Engineer: Which surface of the target does the binder cover?

Analyst: The binder, a nanobody, covers a mostly helical face of a bacterial globin and the neighbouring N-terminal loop, a mix of hydrophobic and polar residues. Every structure and binding effect I describe is computed rather than measured.

Engineer: The target sequence is: MELSDEQKELFASYRVGDTQYQLAGGEEGCFKLANDFYDQMETLEETQHILSLHPNNLEESRDKLARFLCFYLNGPHLYQEKYGNIQLGAAHAHIPIGSAERDAWLFCMARALDAQPWDQNFKEFLFIRFQTPAHRIQNRP

The starting nanobody is: QLQLVESGGGLVQAGGSMRLSCAASRNVRYYETGWHRQAPGKQRELVAKIVLVAIDYADSVKGRFTISRDNTKNTVYLQMNSLKVEDTAVYYCAARLSPGSDPYWGQGTQVTVSS

Backbone model:
Amino acid sequence: MELSDEQKELFASYRVGDTQYQLAGGEEGCFKLANDFYDQMETLEETQHILSLHPNNLEESRDKLARFLCFYLNGPHLYQEKYGNIQLGAAHAHIPIGSAERDAWLFCMARALDAQPWDQNFKEFLFIRFQTPAHRIQNRP
Amino acid sequence: QLQLVESGGGLVQAGGSMRLSCAASRNVRYYETGWHRQAPGKQRELVAKIVLVAIDYADSVKGRFTISRDNTKNTVYLQMNSLKVEDTAVYYCAARLSPGSDPYWGQGTQVTVSS
Repeated sequence: MELSDEQKELFASYRVGDTQYQLAGGEEGCFKLANDFYDQMETLEETQHILSLHPNNLEESRDKLARFLCFYLNGPHLYQEKYGNIQLGAAHAHIPIGSAERDAWLFCMARALDAQPWDQNFKEFLFIRFQTPAHRIQNRP
Repeated sequence: QLQLVESGGGLVQAGGSMRLSCAASRNVRYYETGWHRQAPGKQRELVAKIVLVAIDYADSVKGRFTISRDNTKNTVYLQMNSLKVEDTAVYYCAARLSPGSDPYWGQGTQVTVSS
């Protein structure tokens, strides 16, 4: 899979400093994306199984994802400040997460990204980046 | 559940052109979507794919085939020009959300290139 030279330059520009965090609208934008993500999970038929793997109250789940996004987009380490080290694999080791669960998660993220008032190239860049944590959490085929 | 339905195949003389369509049952903007083909007695091979804004082609079809997507119609296209007898195969549409996923597959459409 190869990007065009123009796409490579644009994506490289997103990787400079905290550019992703700024383009996402900082803390407020990251938190909005996280909340939109869980709003999608609560409403979509395809995601009811992965929703069932969460506590009934999603408040902590929303906060954890929001703070993870701040860190992941090269912003402040808000997750670590409140929850400690990020251990994606270890934190999910007791939950059966296969390719179906990973894809449902990615589906929620795709819908949440589409809802943001961000440039389409940036949204697509972020979706590529979200493949990594989704695959890292997977612990079964 | 994602459903994919191919159309546009048939018989064409070498040097000719043909356009395949793949209608998806829902929006596939964030899906890796593409075309594979399987000639008699051979393994299925990638022909072309779209991953977001990126496009990739098999070497054997570069410059002759063009993949495109119309997100308003949930349809992926394969424009095939300068067709060769070697392009004869069943062409399958495929879609997946990530590189490790099993794709959703269409039923396939036969393309036959006669000399």

Numbering runs sequentially along each chain, without an antibody scheme. Tell me whether the binder substitution R29E gains or loses predicted affinity.

Analyst: It loses predicted affinity. R29, in the binder's CDR1 loop, grazes target D114, Q120 and E124, and the glutamate variant has no reliable placement. A negative charge beside two acidic residues probably causes repulsion.

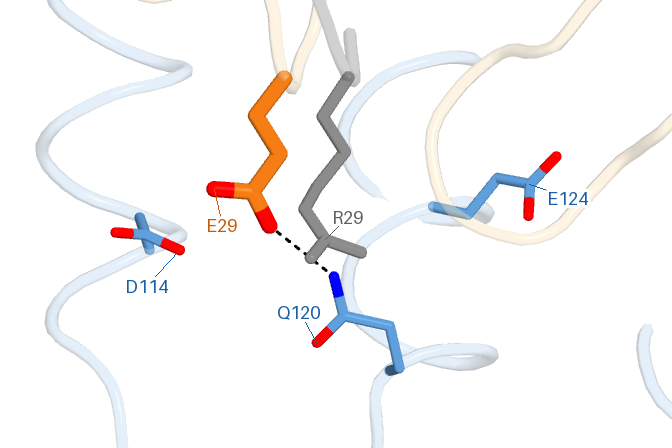
R29E near target D114, Q120 and E124, with the old side chain gray, the new one orange and target residues blue. Throughout, dashed lines are the polar contacts of just the one model drawn; the description keeps to bonds found in a majority of the models.

Engineer: How does V53G with I55K compare with the starting design?

Analyst: It outperforms the start in predicted affinity, and both substitutions carry forward. In CDR2, V53 rests against target Q7 and makes a backbone hydrogen bond to it, whereas glycine only brushes it. I55 lightly touches target M1 and E2, and lysine just E2. Glycine may relax the loop and lysine may suit the acidic E2, but neither can be credited separately.

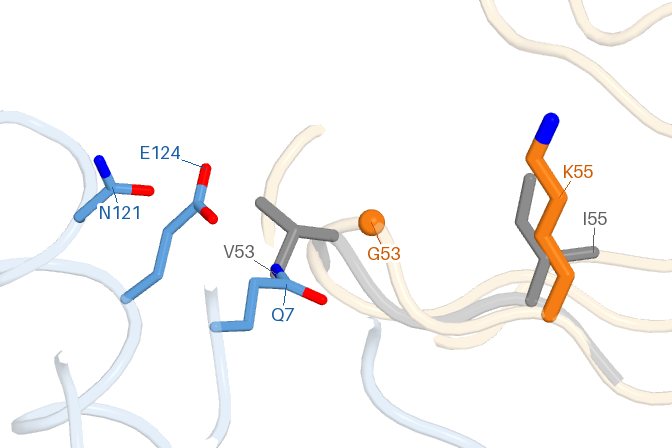
V53G and I55K, with target Q7, N121 and E124.

Engineer: Does A54F hold onto the target as well as the best design so far?

Analyst: No, it is predicted to hold far less well. This CDR2 alanine nestles against target M1 and L3, and with phenylalanine the binder's position becomes uncertain. The ring is probably too bulky there.

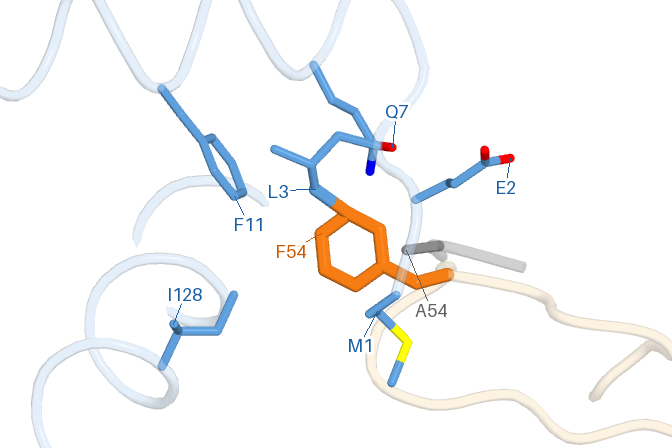
A54F among target M1, E2, L3, Q7, F11 and I128.

Engineer: Does P99E gain or lose affinity?

Analyst: It gains predicted affinity and joins the best design so far. The CDR3 proline skims target Q131 and H135, while glutamate skims R102 and H135. Attraction to the positive R102 may help, though such faint contacts do not settle the reason.

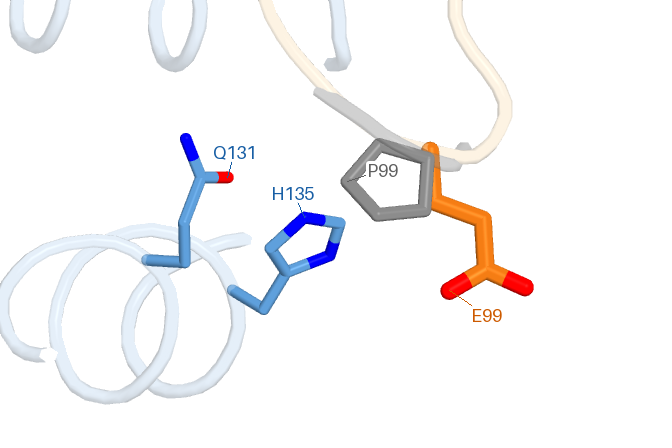
P99E beside target Q131 and H135.

Engineer: How does E99W compare with that design?

Analyst: It falls short in predicted affinity, so E99 stays. Where glutamate hardly meets the target, tryptophan lies against target Q131 and H135 and hydrogen bonds to H135. These added contacts do not explain the loss; giving up the negative charge near target R102 might.

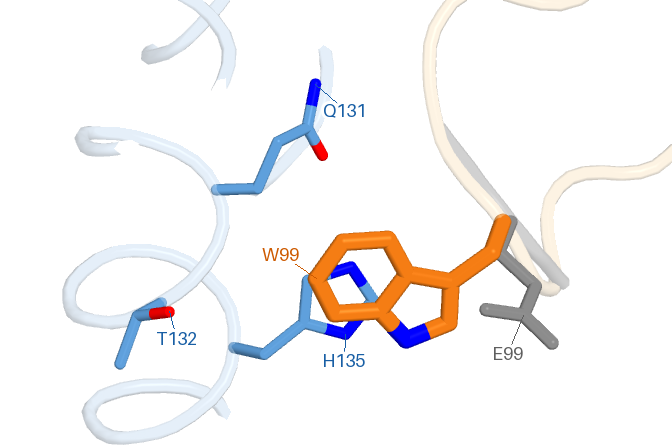
E99W with target Q131, T132 and H135.

Engineer: Does S98E still hold on as well?

Analyst: No, its modelled hold is far weaker. This CDR3 serine hydrogen bonds to target Q131 and H135, and the variant finds no dependable binding position. A short hydroxyl side chain seems to fit where a longer, charged one does not.

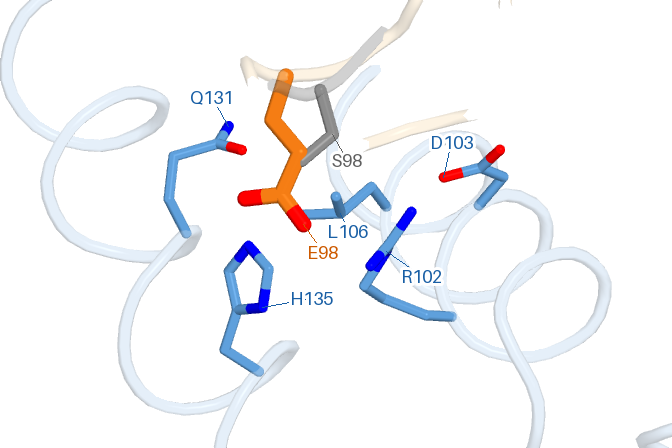
S98E with target R102, D103, L106, Q131 and H135.

Engineer: Tell me whether R26G with R29S gains or loses affinity.

Analyst: The pair loses predicted affinity. In CDR1, R26 forms a salt bridge with target E46 and leans on F107, while glycine keeps no stable contact. In the best design so far, R29 forms a salt bridge with target D114 and rests on Q120; serine offers only a hydrogen bond to Q120. Binder Q1 picks up contact with target E46, apparently too little to offset the lost charge pairs, whose separate costs are unknown.

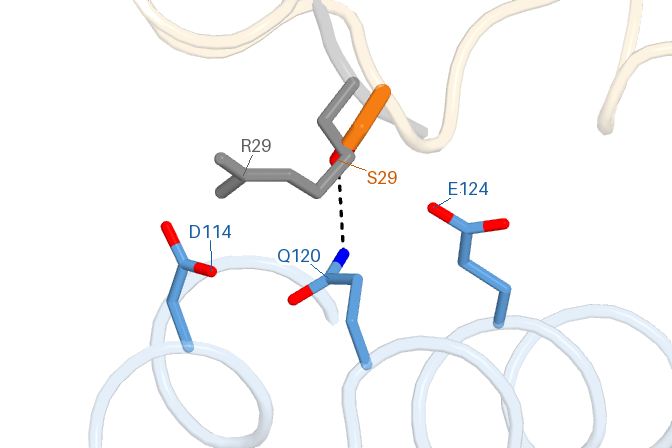
R29S near target D114, Q120 and E124.

Engineer: How does R29I with Y30S compare with the best design so far?

Analyst: It falls far short in predicted affinity. Next to R29's salt bridge, binder Y30 sits against target A110, D114, K123, E124 and F127 and hydrogen bonds to D114. With both the charge and the ring gone, the binder cannot be placed with confidence. This trial cannot divide the loss between them.

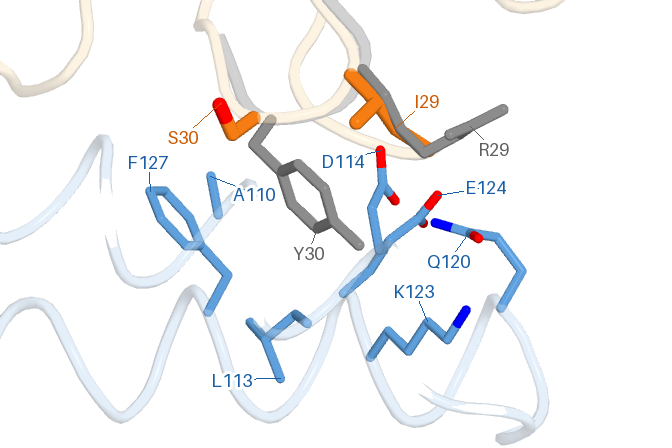
R29I and Y30S laid onto the earlier design's pose, with target residues including A110, D114, Q120 and F127.

Engineer: Does L52W with E99D hold on as well as before?

Analyst: No, it is predicted to hold less well. L52, in CDR2, lies against target E124 and I128 and makes a backbone hydrogen bond to Q7. Tryptophan loses that bond and meets target F127, I128 and Q131. Binder D99 only grazes target R102, Q131 and H135. New hydrogen bonds link binder R29 to target Q120 and the backbones of binder K55 and target E2, yet they do not compensate. Either substitution could be responsible.

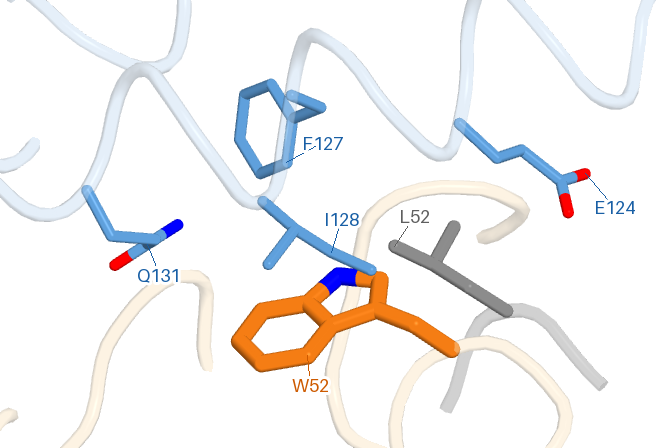
L52W against target E124, F127, I128 and Q131.

Engineer: With E99 now in place, does A54F gain or lose affinity?

Analyst: It again loses predicted affinity, though less steeply. Alanine contacts target M1 and L3, whereas phenylalanine keeps only L3. Both trials suggest that a small side chain fits the target's N-terminus better.

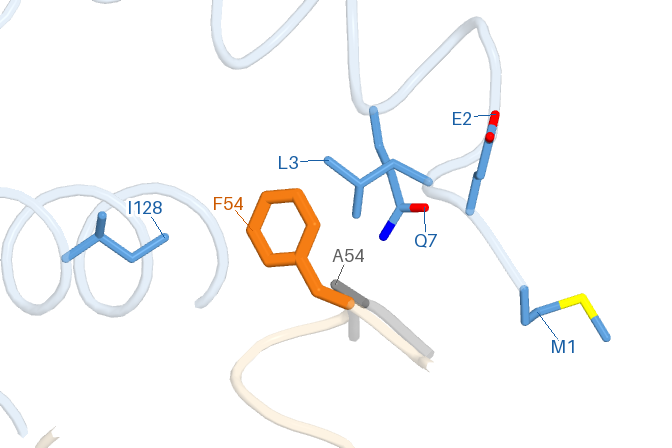
A54F with target M1, E2, L3, Q7 and I128.

Engineer: I would like to know how Y30M compares with the best design so far.

Analyst: Its predicted affinity is far lower. Tyrosine spans the patch from target A110 to F127, while the methionine variant has no trustworthy placement. Methionine is hydrophobic but lacks the flat ring and the hydroxyl that can bond to target D114, so greasiness alone seems insufficient.

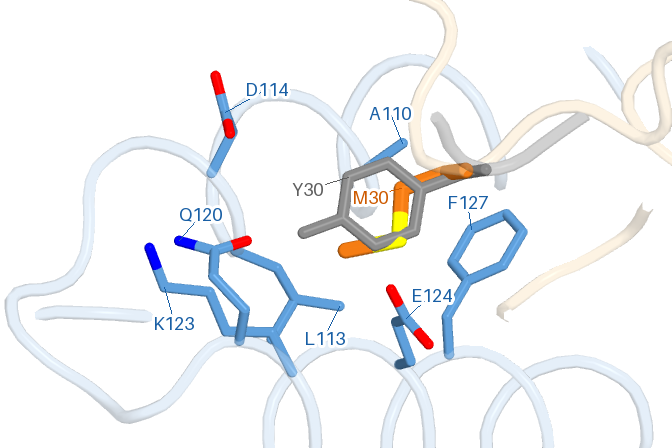
Y30M amid target residues including A110, D114, K123 and F127.

Engineer: Does G53R with S101I still hold onto the target as well?

Analyst: No, it is expected to hold far less well. Binder G53 makes only light contact with target Q7, while S101, in CDR3, hydrogen bonds to target R102 and D103. The variant settles into no convincing position. Isoleucine has no hydroxyl to offer those charged residues, and arginine may crowd CDR2; either or both could account for the drop.

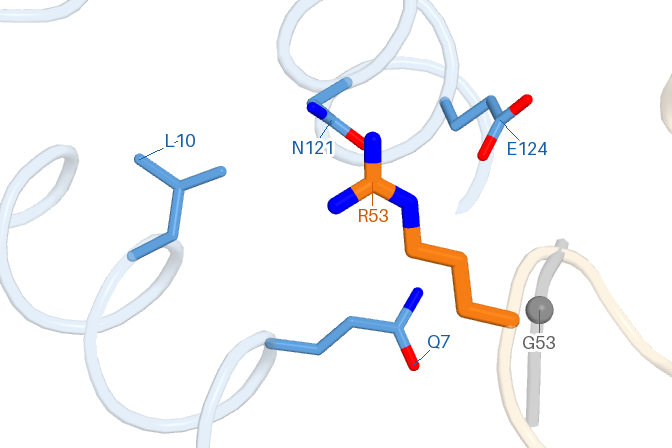
G53R laid onto the earlier design's pose, with target Q7, L10, N121 and E124.

Engineer: Tell me whether R29P gains or loses affinity.

Analyst: It loses a great deal of predicted affinity. Proline gives up the salt bridge to target D114 and merely brushes D114, Q120 and E124. Binder R26 also ends up near target R111, a like charge. Proline's rigid backbone may distort CDR1, which would explain a larger loss than in the trial containing R29S.

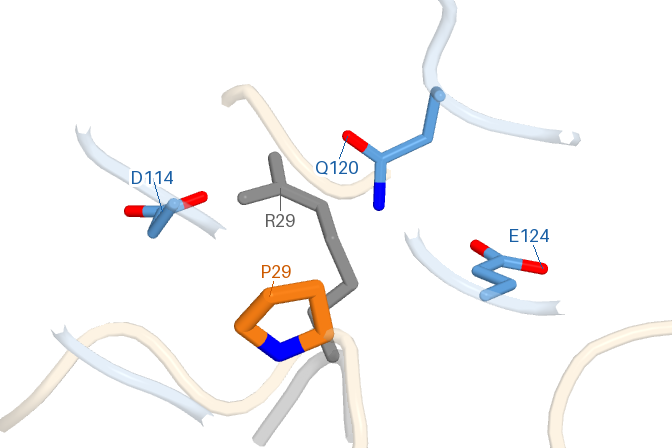
R29P near target D114, Q120 and E124.

Engineer: How does Y30H compare with the best design so far?

Analyst: It falls far short in predicted affinity. Tyrosine's broad contact gives way to a complex whose arrangement is uncertain. Histidine keeps a ring, but a smaller, more polar one that probably cannot both cover target A110 and F127 and reach D114.

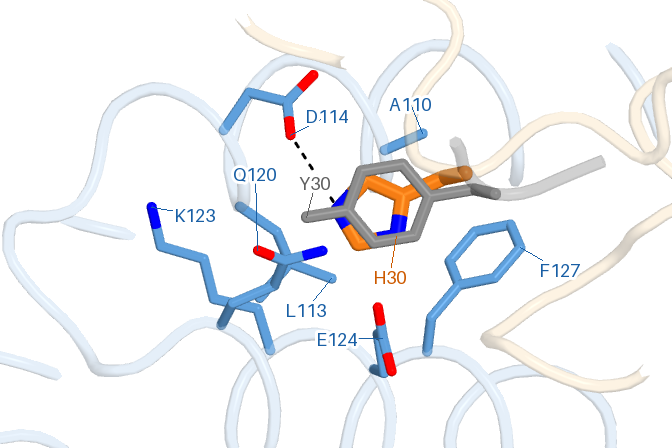
Y30H amid target residues including A110, D114, K123 and F127.

Engineer: Does V51L hold on as well as before?

Analyst: Yes, about as well by prediction, and the best design so far keeps valine. At this CDR2 position, valine and leucine both rest on target M1. The extra carbon reaches no new partner, which may be why little changes.

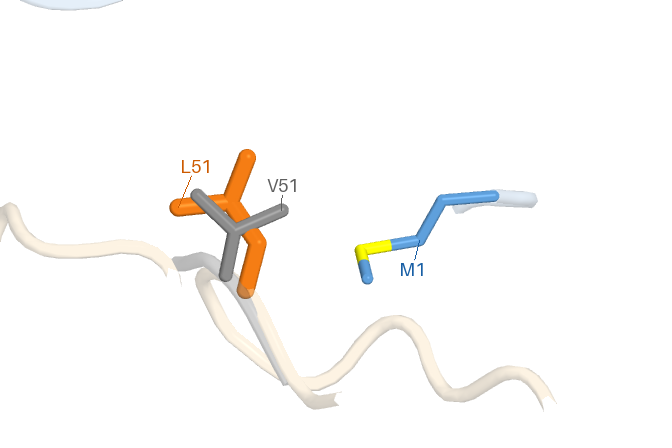
V51L beside target M1.

Engineer: Does G53H with G100W gain or lose affinity?

Analyst: Its predicted affinity drops sharply. Binder G53 only skims target Q7, whereas histidine presses on Q7 and E124 and hydrogen bonds to E124. G100, in CDR3, hardly meets target R102, whereas tryptophan makes a backbone hydrogen bond to it and lies on Q131 and H135. Binder S98, however, loses its hydrogen bonds to those last two residues. The new contacts may displace more valuable ones, though the trial isolates neither substitution.

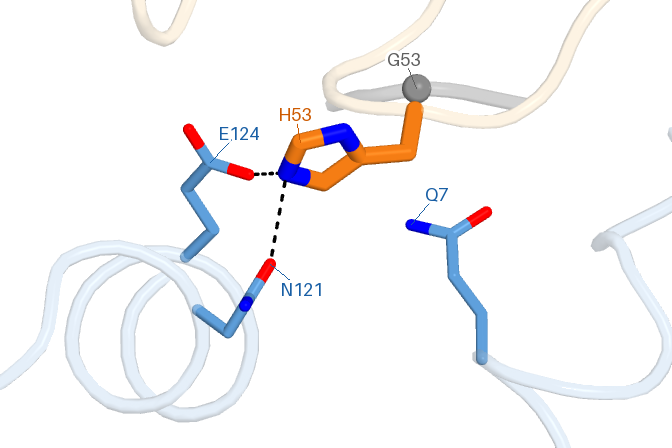
G53H with target Q7, N121 and E124.

Engineer: How does V51W compare with the best design so far?

Analyst: It outperforms that design in predicted affinity and is kept. Valine touches only target M1. Tryptophan retains that contact and also reaches target F127, I128 and Q131. Its broad ring probably fills a space between the N-terminal loop and the helix that neither valine nor leucine can span.

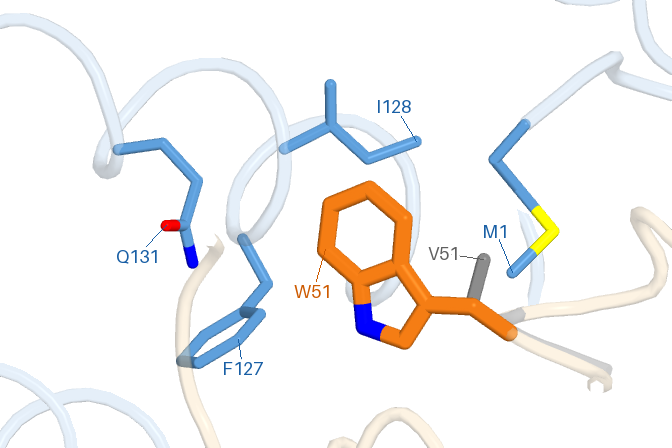
V51W with target M1, F127, I128 and Q131.

Engineer: Which design ranks highest overall?

Analyst: The one carrying V51W, V53G, I55K and P99E. It ranks far above the start in predicted affinity, with moderate confidence in its modelled interface. Its sequence is: QLQLVESGGGLVQAGGSMRLSCAASRNVRYYETGWHRQAPGKQRELVAKIWLGAKDYADSVKGRFTISRDNTKNTVYLQMNSLKVEDTAVYYCAARLSEGSDPYWGQGTQVTVSS

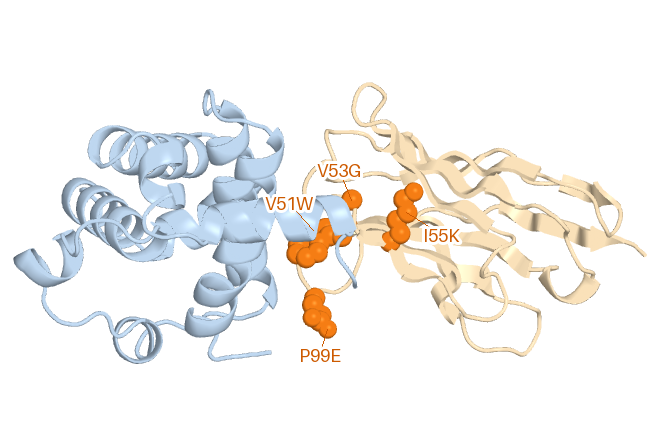
The whole final complex, with the target pale blue, the binder pale orange and side chains that differ from the start as orange spheres.

Engineer: What does this target want from a binder?

Analyst: The predictions favor a hydrophobic centre edged by polar contacts. In CDR1, they favor tyrosine at 30, covering target A110 and F127 and bonding to D114; neither methionine nor histidine stands in for it. Arginines at binder 26 and 29 pair with target E46 and D114, although only 29 is varied alone.

In CDR2, they favor a large aromatic at 51, bridging target M1 to F127 and I128, and a small alanine at 54. Binder L52, G53 and K55 belong to the preferred combination, but the evidence for each comes from paired substitutions.

In CDR3, L97, which is never varied, rests on target L106, F107 and F127. The predictions favor serine at 98 for its bonds to target Q131 and H135, and glutamate at 99 near target R102. Less certainly, they favor keeping binder G100 small and S101 polar.

They disfavor an acid or proline at binder 29, a bulky ring at 54, glutamate at 98, and combinations that add bulk at the cost of existing hydrogen bonds. Extra size appears to help where it reaches unused hydrophobic surface and leaves the surrounding contacts intact.